The target is the SMI1/KNR4 family protein from Paramormyrops kingsleyae.

Target sequence: MIFNFIWQNKLLFTDSKELPKLVKKYNGLEIKLKEPKGYAVRITDLNGTVYWGRDEMLESWSELYLPESTEMVVIGAIDNFPSLAEGLQLIVLVDSQGKVYFYENEVLHLIAESLEDFFEEGAKSPPIKSYEYGQCL

Starting minibinder sequence: EEEEEEEEEEYDVDLLLYLRGLVREFFGGRLSEKSDKRLVRFLARVSRKYGFRAALRILRRLRR

A model of the two together, with the target as the first chain:
């Protein structure tokens, strides 16, 4: 019910300019994922993550990982993820082309080509591609 | 007009030169000219937006 309704609304708001507004509107909502199984994305901006107050992280994600500078938007976090992620939390980011990334432990993982793919099929495992901090330098 | 551009460029140039020195110190000159310039300009932008400590924190994490 709620999952399908939000999915339909996300299809309507795939524009990156509208994405921050959607994140604000649905702040705190949990969307169950097909992959990684047993986990959900909690919709939030940066301030709802372990990186609250560190807005320069957005600059770093936009500039220091991908081959080309790309605007990034935080759409949520996956809590209690058993990994090397800081605070056991994966950050979920969307770039200006609509591609979806997980961030953990100084690595940005491209895990879906669109938000539609991400919420329909879950994250690709292994990731489509991974970018280490400063790799683009 | 030219004076304003020189003052603005000089101010930005002073910050850029300082950061370039730090980048060269941290990487030992191993970055390409393109990467060096990209990183220096990025660090200057972060410094202006979020303060020098934020830029330095980023730079320290990049040293490898």
């Amino acid at each position: 019910m709620i999952f399908n309704f939000i999915w339909q609304n996300k299809l309507l708001f795939t524009d990156s300019k509208e994405l921050p507004k959607l994140v604000k509107k649905y702040n705190g909502l949990e969307i169950k994922l097909k992959e990684p199984k047993g986990y959900a994305v909690r919709i939030t901006d940066l301030n709802g993550t372990v990186y609250w107050g560190r807005d320069e992280m957005l600059e770093s994600w936009s500039e220091l990982y991908l081959p080309e500078s790309t605007e990034m938007v935080v759409i949520g976090a996956i809590d209690n993820f058993p990994s090397l992620a800081e605070g056991l939390q994966l950050i979920v980011l969307v770039d200006s082309q609509g591609k979806v990334y997980f961030y953990e432990n100084e690595v940005l993982h491209l895990i879906a080509e669109s938000l539609e793919d991400f919420f329909e099929e879950g994250a690709k495992s292994p990731p489509i591609k991974s970018y280490e901090y400063g790799q683009c330098l | 007009e030219e004076e304003e551009e020189e003052e603005e460029e000089e101010y930005d140039v002073d910050l850029l030169l300082y950061l370039r020195g730090l980048v060269r110190e941290f990487f030992g000159g191993r970055l390409s000219e393109k990467s060096d310039k990209r990183l220096v300009r990025f660090l200057a932008r972060v410094s202006r937006k979020y303060g020098f400590r934020a830029a330095l924190r980023i730079l320290r994490r990049l040293r490898r």

Every structure and every effect on binding described here is a computed prediction, not a measurement.

## Trial 1: F42Y/L62F

Binder Phe42, in helix 2, rests against target Glu59, Glu63 and Leu64, while binder Leu62, in the C-terminal loop, touches target Tyr133 and Leu137. In silico, F42Y/L62F should sharply lower affinity, so the starting design remains the parent sequence.

The variant cannot be placed reliably on the target. Either a poorly accommodated hydroxyl at 42 or extra bulk at 62 could be responsible, and this trial cannot separate them.

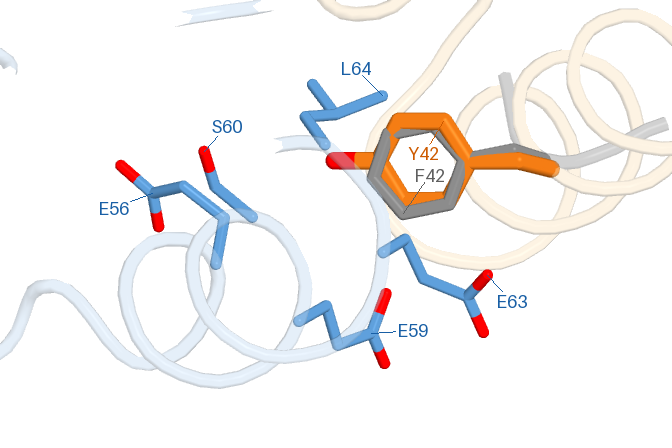
F42Y beside target Glu59, Ser60, Glu63 and Leu64, with the old side chain gray, the new one orange and target residues blue. In every panel, a dashed line is a polar contact in that particular model; only those that persist from model to model count as bonds in the text.

## Trial 2: L31Y/L39N

Both binder leucines face target Leu137: Leu39 packs against it from helix 2, and Leu31 grazes it from a loop. Placed in the parent sequence, L31Y/L39N shifts predicted binding unfavorably and is dropped.

No dependable bound arrangement emerges. A polar asparagine is plausibly a poor partner for the target's leucine, though the larger tyrosine may also interfere.

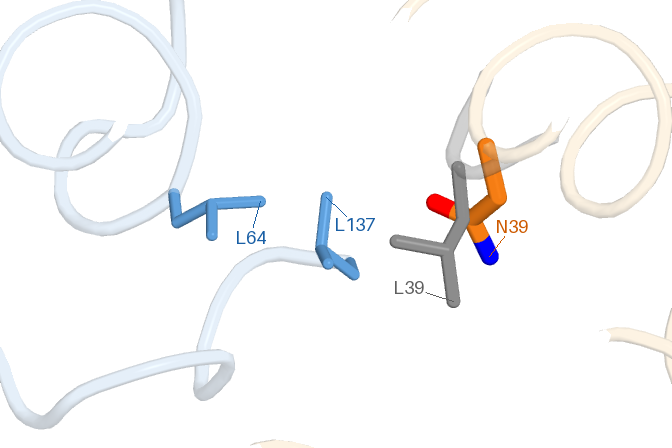
L39N with target Leu64 and Leu137.

## Trial 3: R45W/Y50K

In binder helix 2, Arg45 forms salt bridges with target Glu59 and Glu63, and Tyr50 lies against target Asp55, Glu56 and Glu59. Carrying R45W/Y50K, the binder is predicted to be impaired relative to the parent sequence, which stands.

Its position on the target becomes uncertain. Lysine might seem suited to this acidic surface, but the pair removes a charge from one site and a packing ring from another, and either loss could matter.

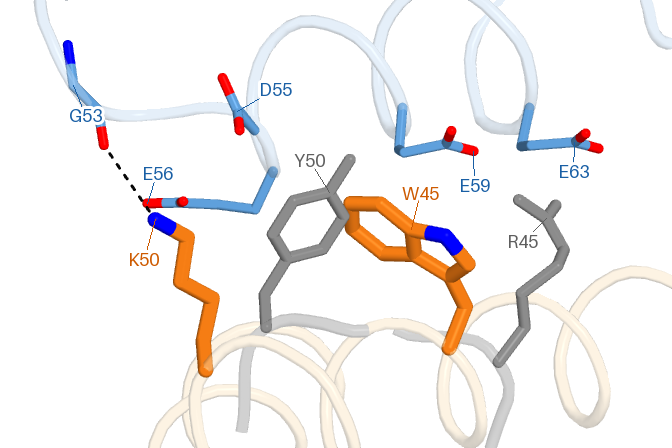
R45W/Y50K near target Asp55, Glu56, Glu59 and Glu63.

## Trial 4: L17A/L62F

Binder Leu17, in helix 1, has no lasting contact with the target, whereas binder Leu62 touches target Tyr133 and Leu137. The modelled grip of the L17A/L62F variant tightens, and it becomes the parent sequence.

Phe62 keeps both partners and also reaches target Leu64 and Gly134. Nearby, binder Arg61 gains packing with target Met57 and a hydrogen bond to target Tyr65. The ring's wider reach is a likely explanation, although L17A may contribute. Suspicion for the loss in trial 1 now falls on F42Y.

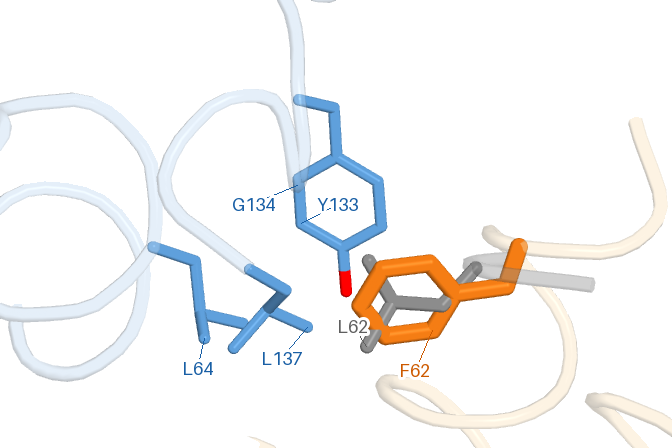
L62F among target Leu64, Tyr133, Gly134 and Leu137.

## Trial 5: I58V/F62L

Binder Ile58, in helix 3, touches target Glu56 and hydrogen-bonds through its backbone to target Tyr133. The second mutation removes the ring just placed against target Leu64, Tyr133, Gly134 and Leu137. Applied to this binder, I58V/F62L is predicted to be detrimental and is not kept.

Val58 preserves the isoleucine's contacts, but Leu62 no longer reaches target Gly134, and binder Arg61 loses its bond to target Tyr65 and sits near the like-charged target Arg54. Two smaller side chains probably fill the interface less well.

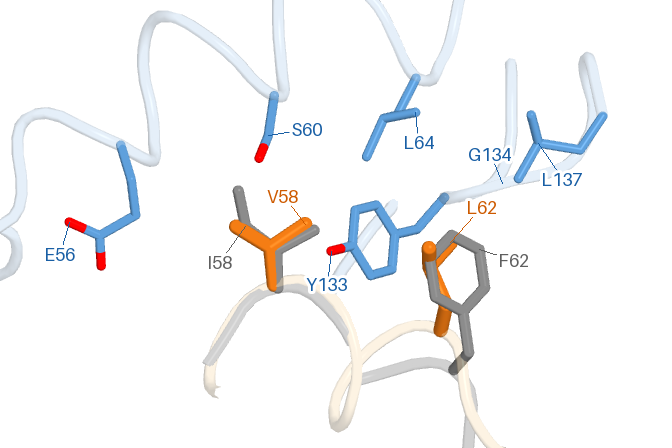
I58V/F62L with target Glu56, Leu64, Tyr133, Gly134 and Leu137.

## Trial 6: F27K/R38M

Binder Phe27, in helix 1, only brushes target Leu137. Binder Arg38, in helix 2, engages target Glu63 through both a salt bridge and a hydrogen bond to its backbone, and leans on target Cys136. Following F27K/R38M, computed binding is greatly reduced, and the pair is discarded.

There is no trustworthy complex to inspect. Methionine cannot reproduce arginine's polar interactions, which is a likely cause, but the lysine at 27 may share the blame.

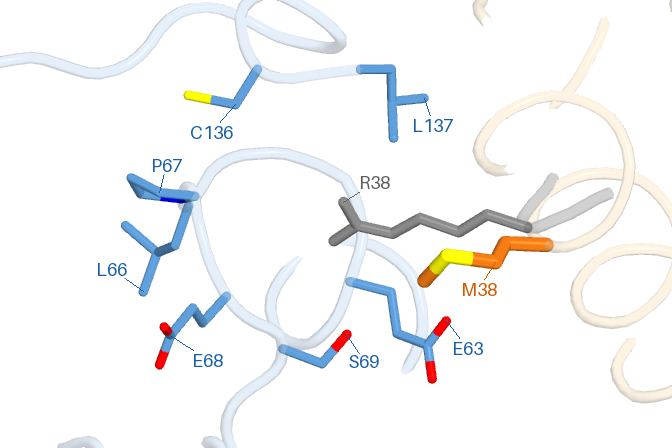
R38M near target Glu63, Leu66, Pro67 and Cys136.

## Trial 7: R45Y/F62L

Binder Arg45 currently pairs with target Glu63, and binder Phe62 covers target Leu64, Tyr133, Gly134 and Leu137. In silico, R45Y/F62L should lower affinity, so the parent sequence is retained.

Tyr45 packs against and hydrogen-bonds to target Glu59 but offers no salt bridge, and Leu62 holds only target Tyr133 and Leu137. Binder Val46 loses target Glu59, while binder Arg61 loses target Met57 and Tyr65. The new hydrogen bond apparently does not repay these scattered losses.

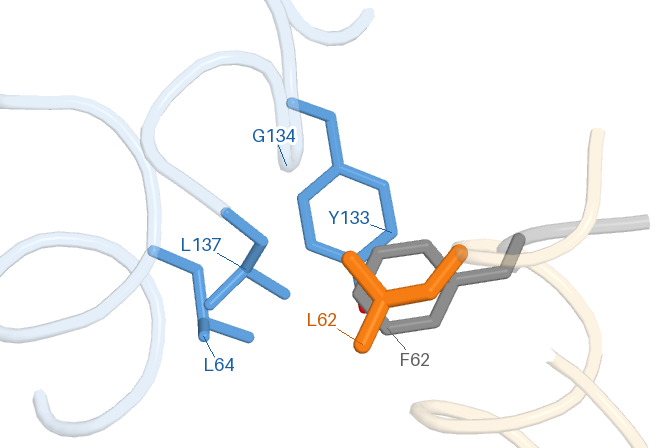
F62L beside target Leu64, Tyr133, Gly134 and Leu137.

## Trial 8: A54T/I58F

Ala54 and Ile58 lie a turn apart in binder helix 3, both against target Glu56, with the backbone of 58 bonded to target Tyr133. Introduced into the parent sequence, A54T/I58F shifts predicted binding favorably, and both mutations are carried forward.

Those contacts persist, and Phe58 adds packing with target Ser60 and Tyr133. Binder Arg38 trades its salt bridge for hydrogen bonds to the backbone of target Leu66 and Pro67 and contact with target Leu137. Binder Arg61 and Phe62 let go of target Met57 and Leu64, respectively. The ring at 58 may fill space that isoleucine leaves open, though its effect is not separated from threonine's.

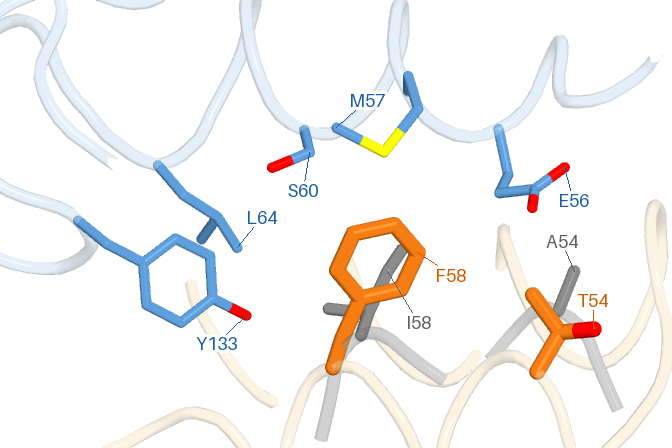
A54T/I58F with target Glu56, Met57, Ser60 and Tyr133.

## Trial 9: R48V/L56M

Neither Arg48 in binder helix 2 nor Leu56 in binder helix 3 touches the target consistently. Carrying R48V/L56M, the binder is essentially unchanged in predicted binding, and the parent sequence stays.

The new valine and methionine make no stable contacts either, as expected of positions outside the binding face.

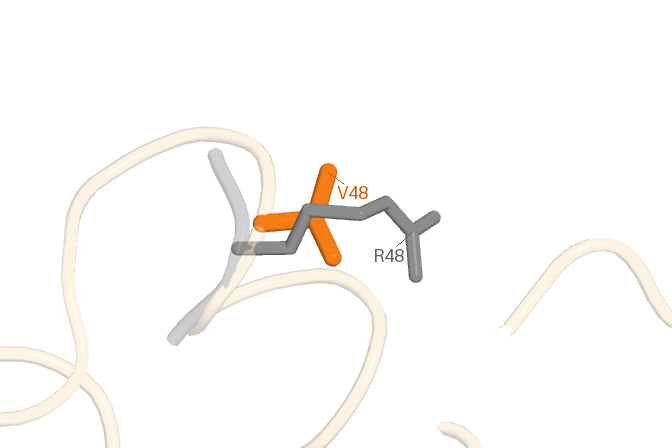
R48V, with no target residue close enough to be drawn.

## Trial 10: R45K/F62I

Binder Arg45 now bridges target Glu59 and Glu63, and binder Phe62 sits against target Tyr133, Gly134 and Leu137. The computed grip of the R45K/F62I variant tightens, making it the new parent sequence.

Lys45 concentrates on target Glu59, with packing and a salt bridge, and Ile62 keeps target Tyr133 and Leu137. Binder Lys34 gains a salt bridge to target Glu68, while binder Arg38 and Tyr50 lose touch with target Leu137 and Glu59, respectively. These mixed changes do not clearly explain the gain, but position 62 evidently need not be aromatic.

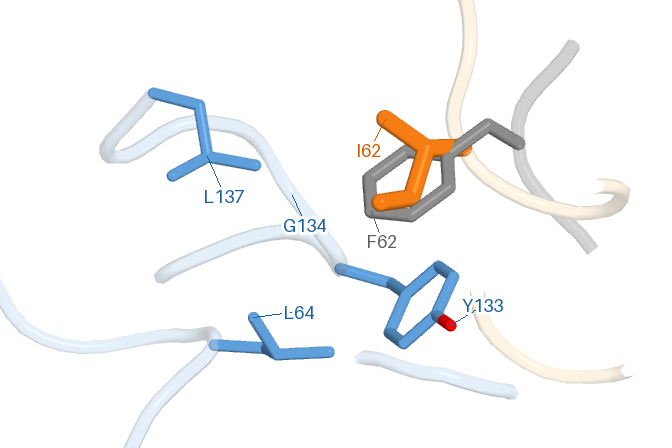
F62I among target Leu64, Tyr133, Gly134 and Leu137.

## Trial 11: E9A/K45R

Binder Glu9, in helix 1, has no regular target partner, and binder Lys45 packs and pairs with target Glu59. Applied to this binder, E9A/K45R is predicted to be neutral and is not adopted.

Arg45 makes the same contacts as lysine, suggesting that either positive side chain serves here.

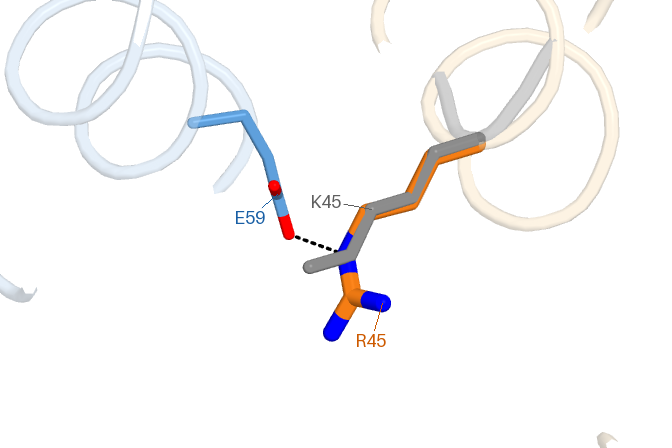
K45R beside target Glu59.

## Trial 12: D36E/K45R

Binder Lys45, the partner of target Glu59, changes again, this time with binder Asp36, a helix 2 residue without steady target contact. Following D36E/K45R, modelled binding is about the same, and the parent sequence is kept.

Glu36 stays out of contact, while Arg45 reaches both target Glu59 and Glu63. The added salt bridge brings no evident benefit, perhaps because exposed charges interact nearly as well with water.

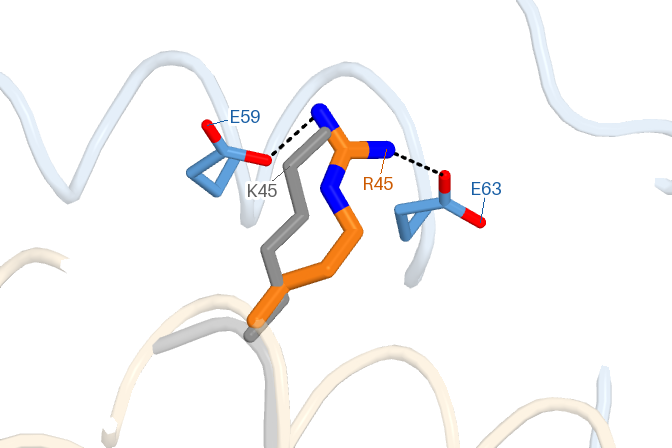
K45R with target Glu59 and Glu63.

## Trial 13: K49Y/I62V

Lys49, in binder helix 2, forms a salt bridge with target Glu59, and binder Ile62 contacts target Tyr133 and Leu137. In silico, K49Y/I62V should lower affinity, and it is set aside.

Tyr49 finds no lasting partner, whereas Val62 keeps both of isoleucine's. Binder Val46 slips off target Glu59, although binder Arg38 regains its salt bridge to target Glu63. The lost charge at 49 is a plausible cause, possibly compounded by thinner packing at 62.

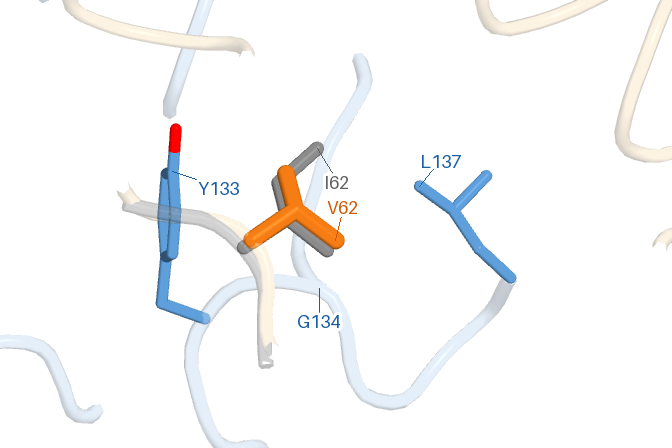
I62V near target Tyr133, Gly134 and Leu137.

## Trial 14: L31M/F42Y

Binder Leu31 now packs against target Leu137, and binder Phe42 nestles among target Glu59, Ser60, Glu63 and Leu64. Placed in the parent sequence, L31M/F42Y causes a large unfavorable shift in predicted binding and is rejected.

Both new residues keep the same partners, so the contacts do not explain the drop. However, both trials containing F42Y fare very badly. Burying its hydroxyl may be costly, though the mutation is never tested alone.

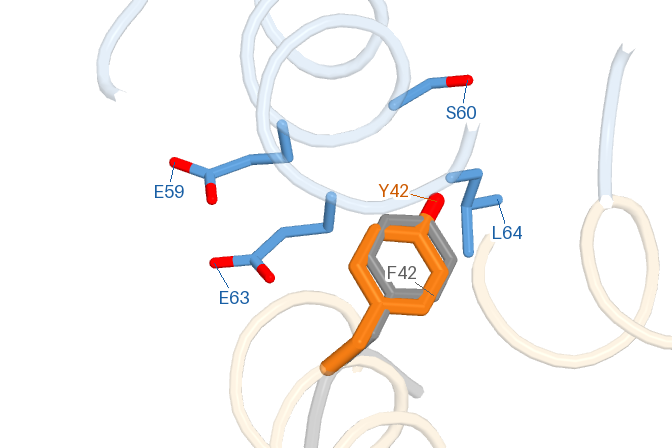
F42Y among target Glu59, Ser60, Glu63 and Leu64.

## Trial 15: R30K/F58H

Arg30, in a binder loop, makes no persistent target contact. Binder Phe58 spans target Glu56, Met57, Ser60 and Tyr133. Carrying R30K/F58H, the binder is expected to bind less well, and the parent sequence holds.

Lys30 remains uninvolved. His58 keeps the backbone bond to target Tyr133 and adds another hydrogen bond to it, yet packs only against target Glu56. Broad nonpolar coverage seems to be worth more here than an added polar bond.

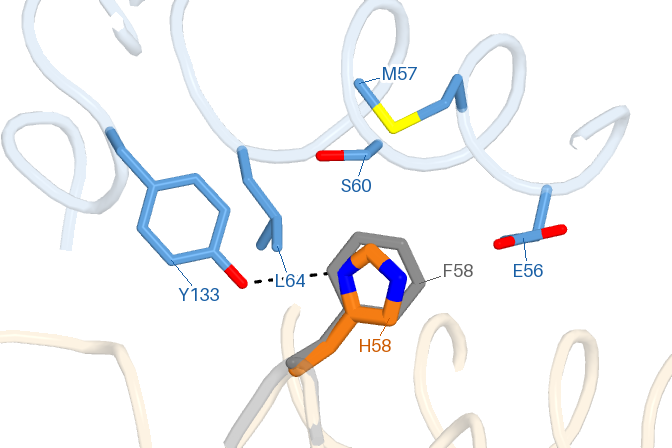
F58H with target Glu56, Met57, Ser60 and Tyr133.

## Trial 16: S35E/R38K

In binder helix 2, Ser35 touches target Leu137, while Arg38 hydrogen-bonds to the backbone of target Glu63, Leu66 and Pro67 and rests on target Cys136. Following S35E/R38K, predicted binding is much reduced, and neither mutation is kept.

Both new residues touch target Leu137, but Lys38 retains only the bond to target Glu63. Binder Lys45 gains a salt bridge to that glutamate, and binder Val46 loses target Glu59. Lysine's single amino group probably cannot span several backbone carbonyls as arginine does. A charged Glu35 beside the target's leucine may add to the cost.

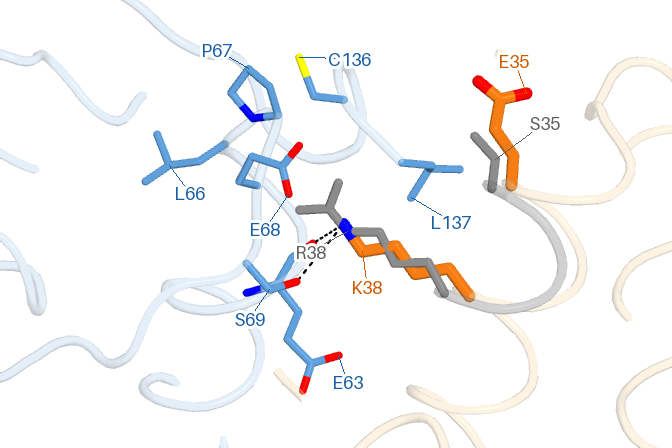
S35E/R38K near target Glu63, Leu66, Pro67, Cys136 and Leu137.

## Trial 17: S35I/R61V

Binder Ser35 lies against target Leu137, and Arg61, in binder helix 3, pairs with target Glu106 and packs against target Tyr133. Applied to this binder, S35I/R61V is predicted to be strongly detrimental and is dropped.

Ile35 only skims target Leu137, and Val61 has no steady partner. Binder Arg60 takes over target Glu106 and Tyr133, while binder Arg57 comes near the like-charged target Arg54. The substitute arginine apparently compensates poorly, and a branched residue may also fit badly at 35.

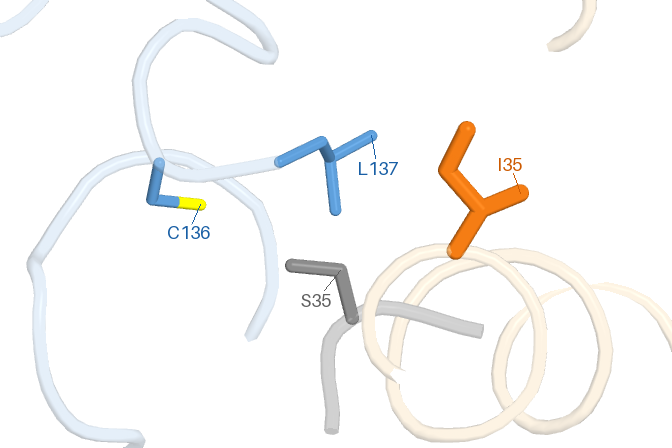
S35I beside target Cys136 and Leu137.

## The resulting design

The best design comes from trial 10 and carries L17A/R45K/A54T/I58F/L62I. It is predicted to bind far better than the start, with a confidently modelled interface.

Final sequence: EEEEEEEEEEYDVDLLAYLRGLVREFFGGRLSEKSDKRLVRFLAKVSRKYGFRTALRFLRRIRR

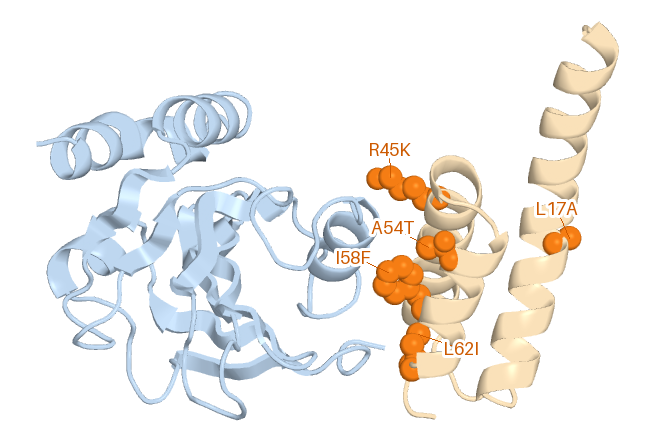
The whole final complex, with the target pale blue, the binder pale orange and side chains that differ from the start as orange spheres.

## What this target wants

Because the mutations come in pairs, preferences at single positions are inferences. The predictions favor phenylalanines at binder positions 42 and 58, covering the target surface from Glu56 to Leu64 and, from 58, target Tyr133. They also favor nonpolar packing around target Leu137, supplied by binder Leu31, Leu39 and isoleucine or phenylalanine at 62, with a small serine at 35.

Around this core, the predictions favor specific positive side chains on the binder: arginine at 38 for the target backbone at Glu63, Leu66 and Pro67, arginine at 61 for target Glu106, and lysine at 49 plus either lysine or arginine at 45 for target Glu59. Binder Tyr50 and Thr54 add packing against target Glu56.

The predictions argue against tyrosine at 42, polar replacements at 39 or 58, larger residues at 35, aromatic residues in place of the charges at 45 and 49, and giving up the arginine at 38 or 61.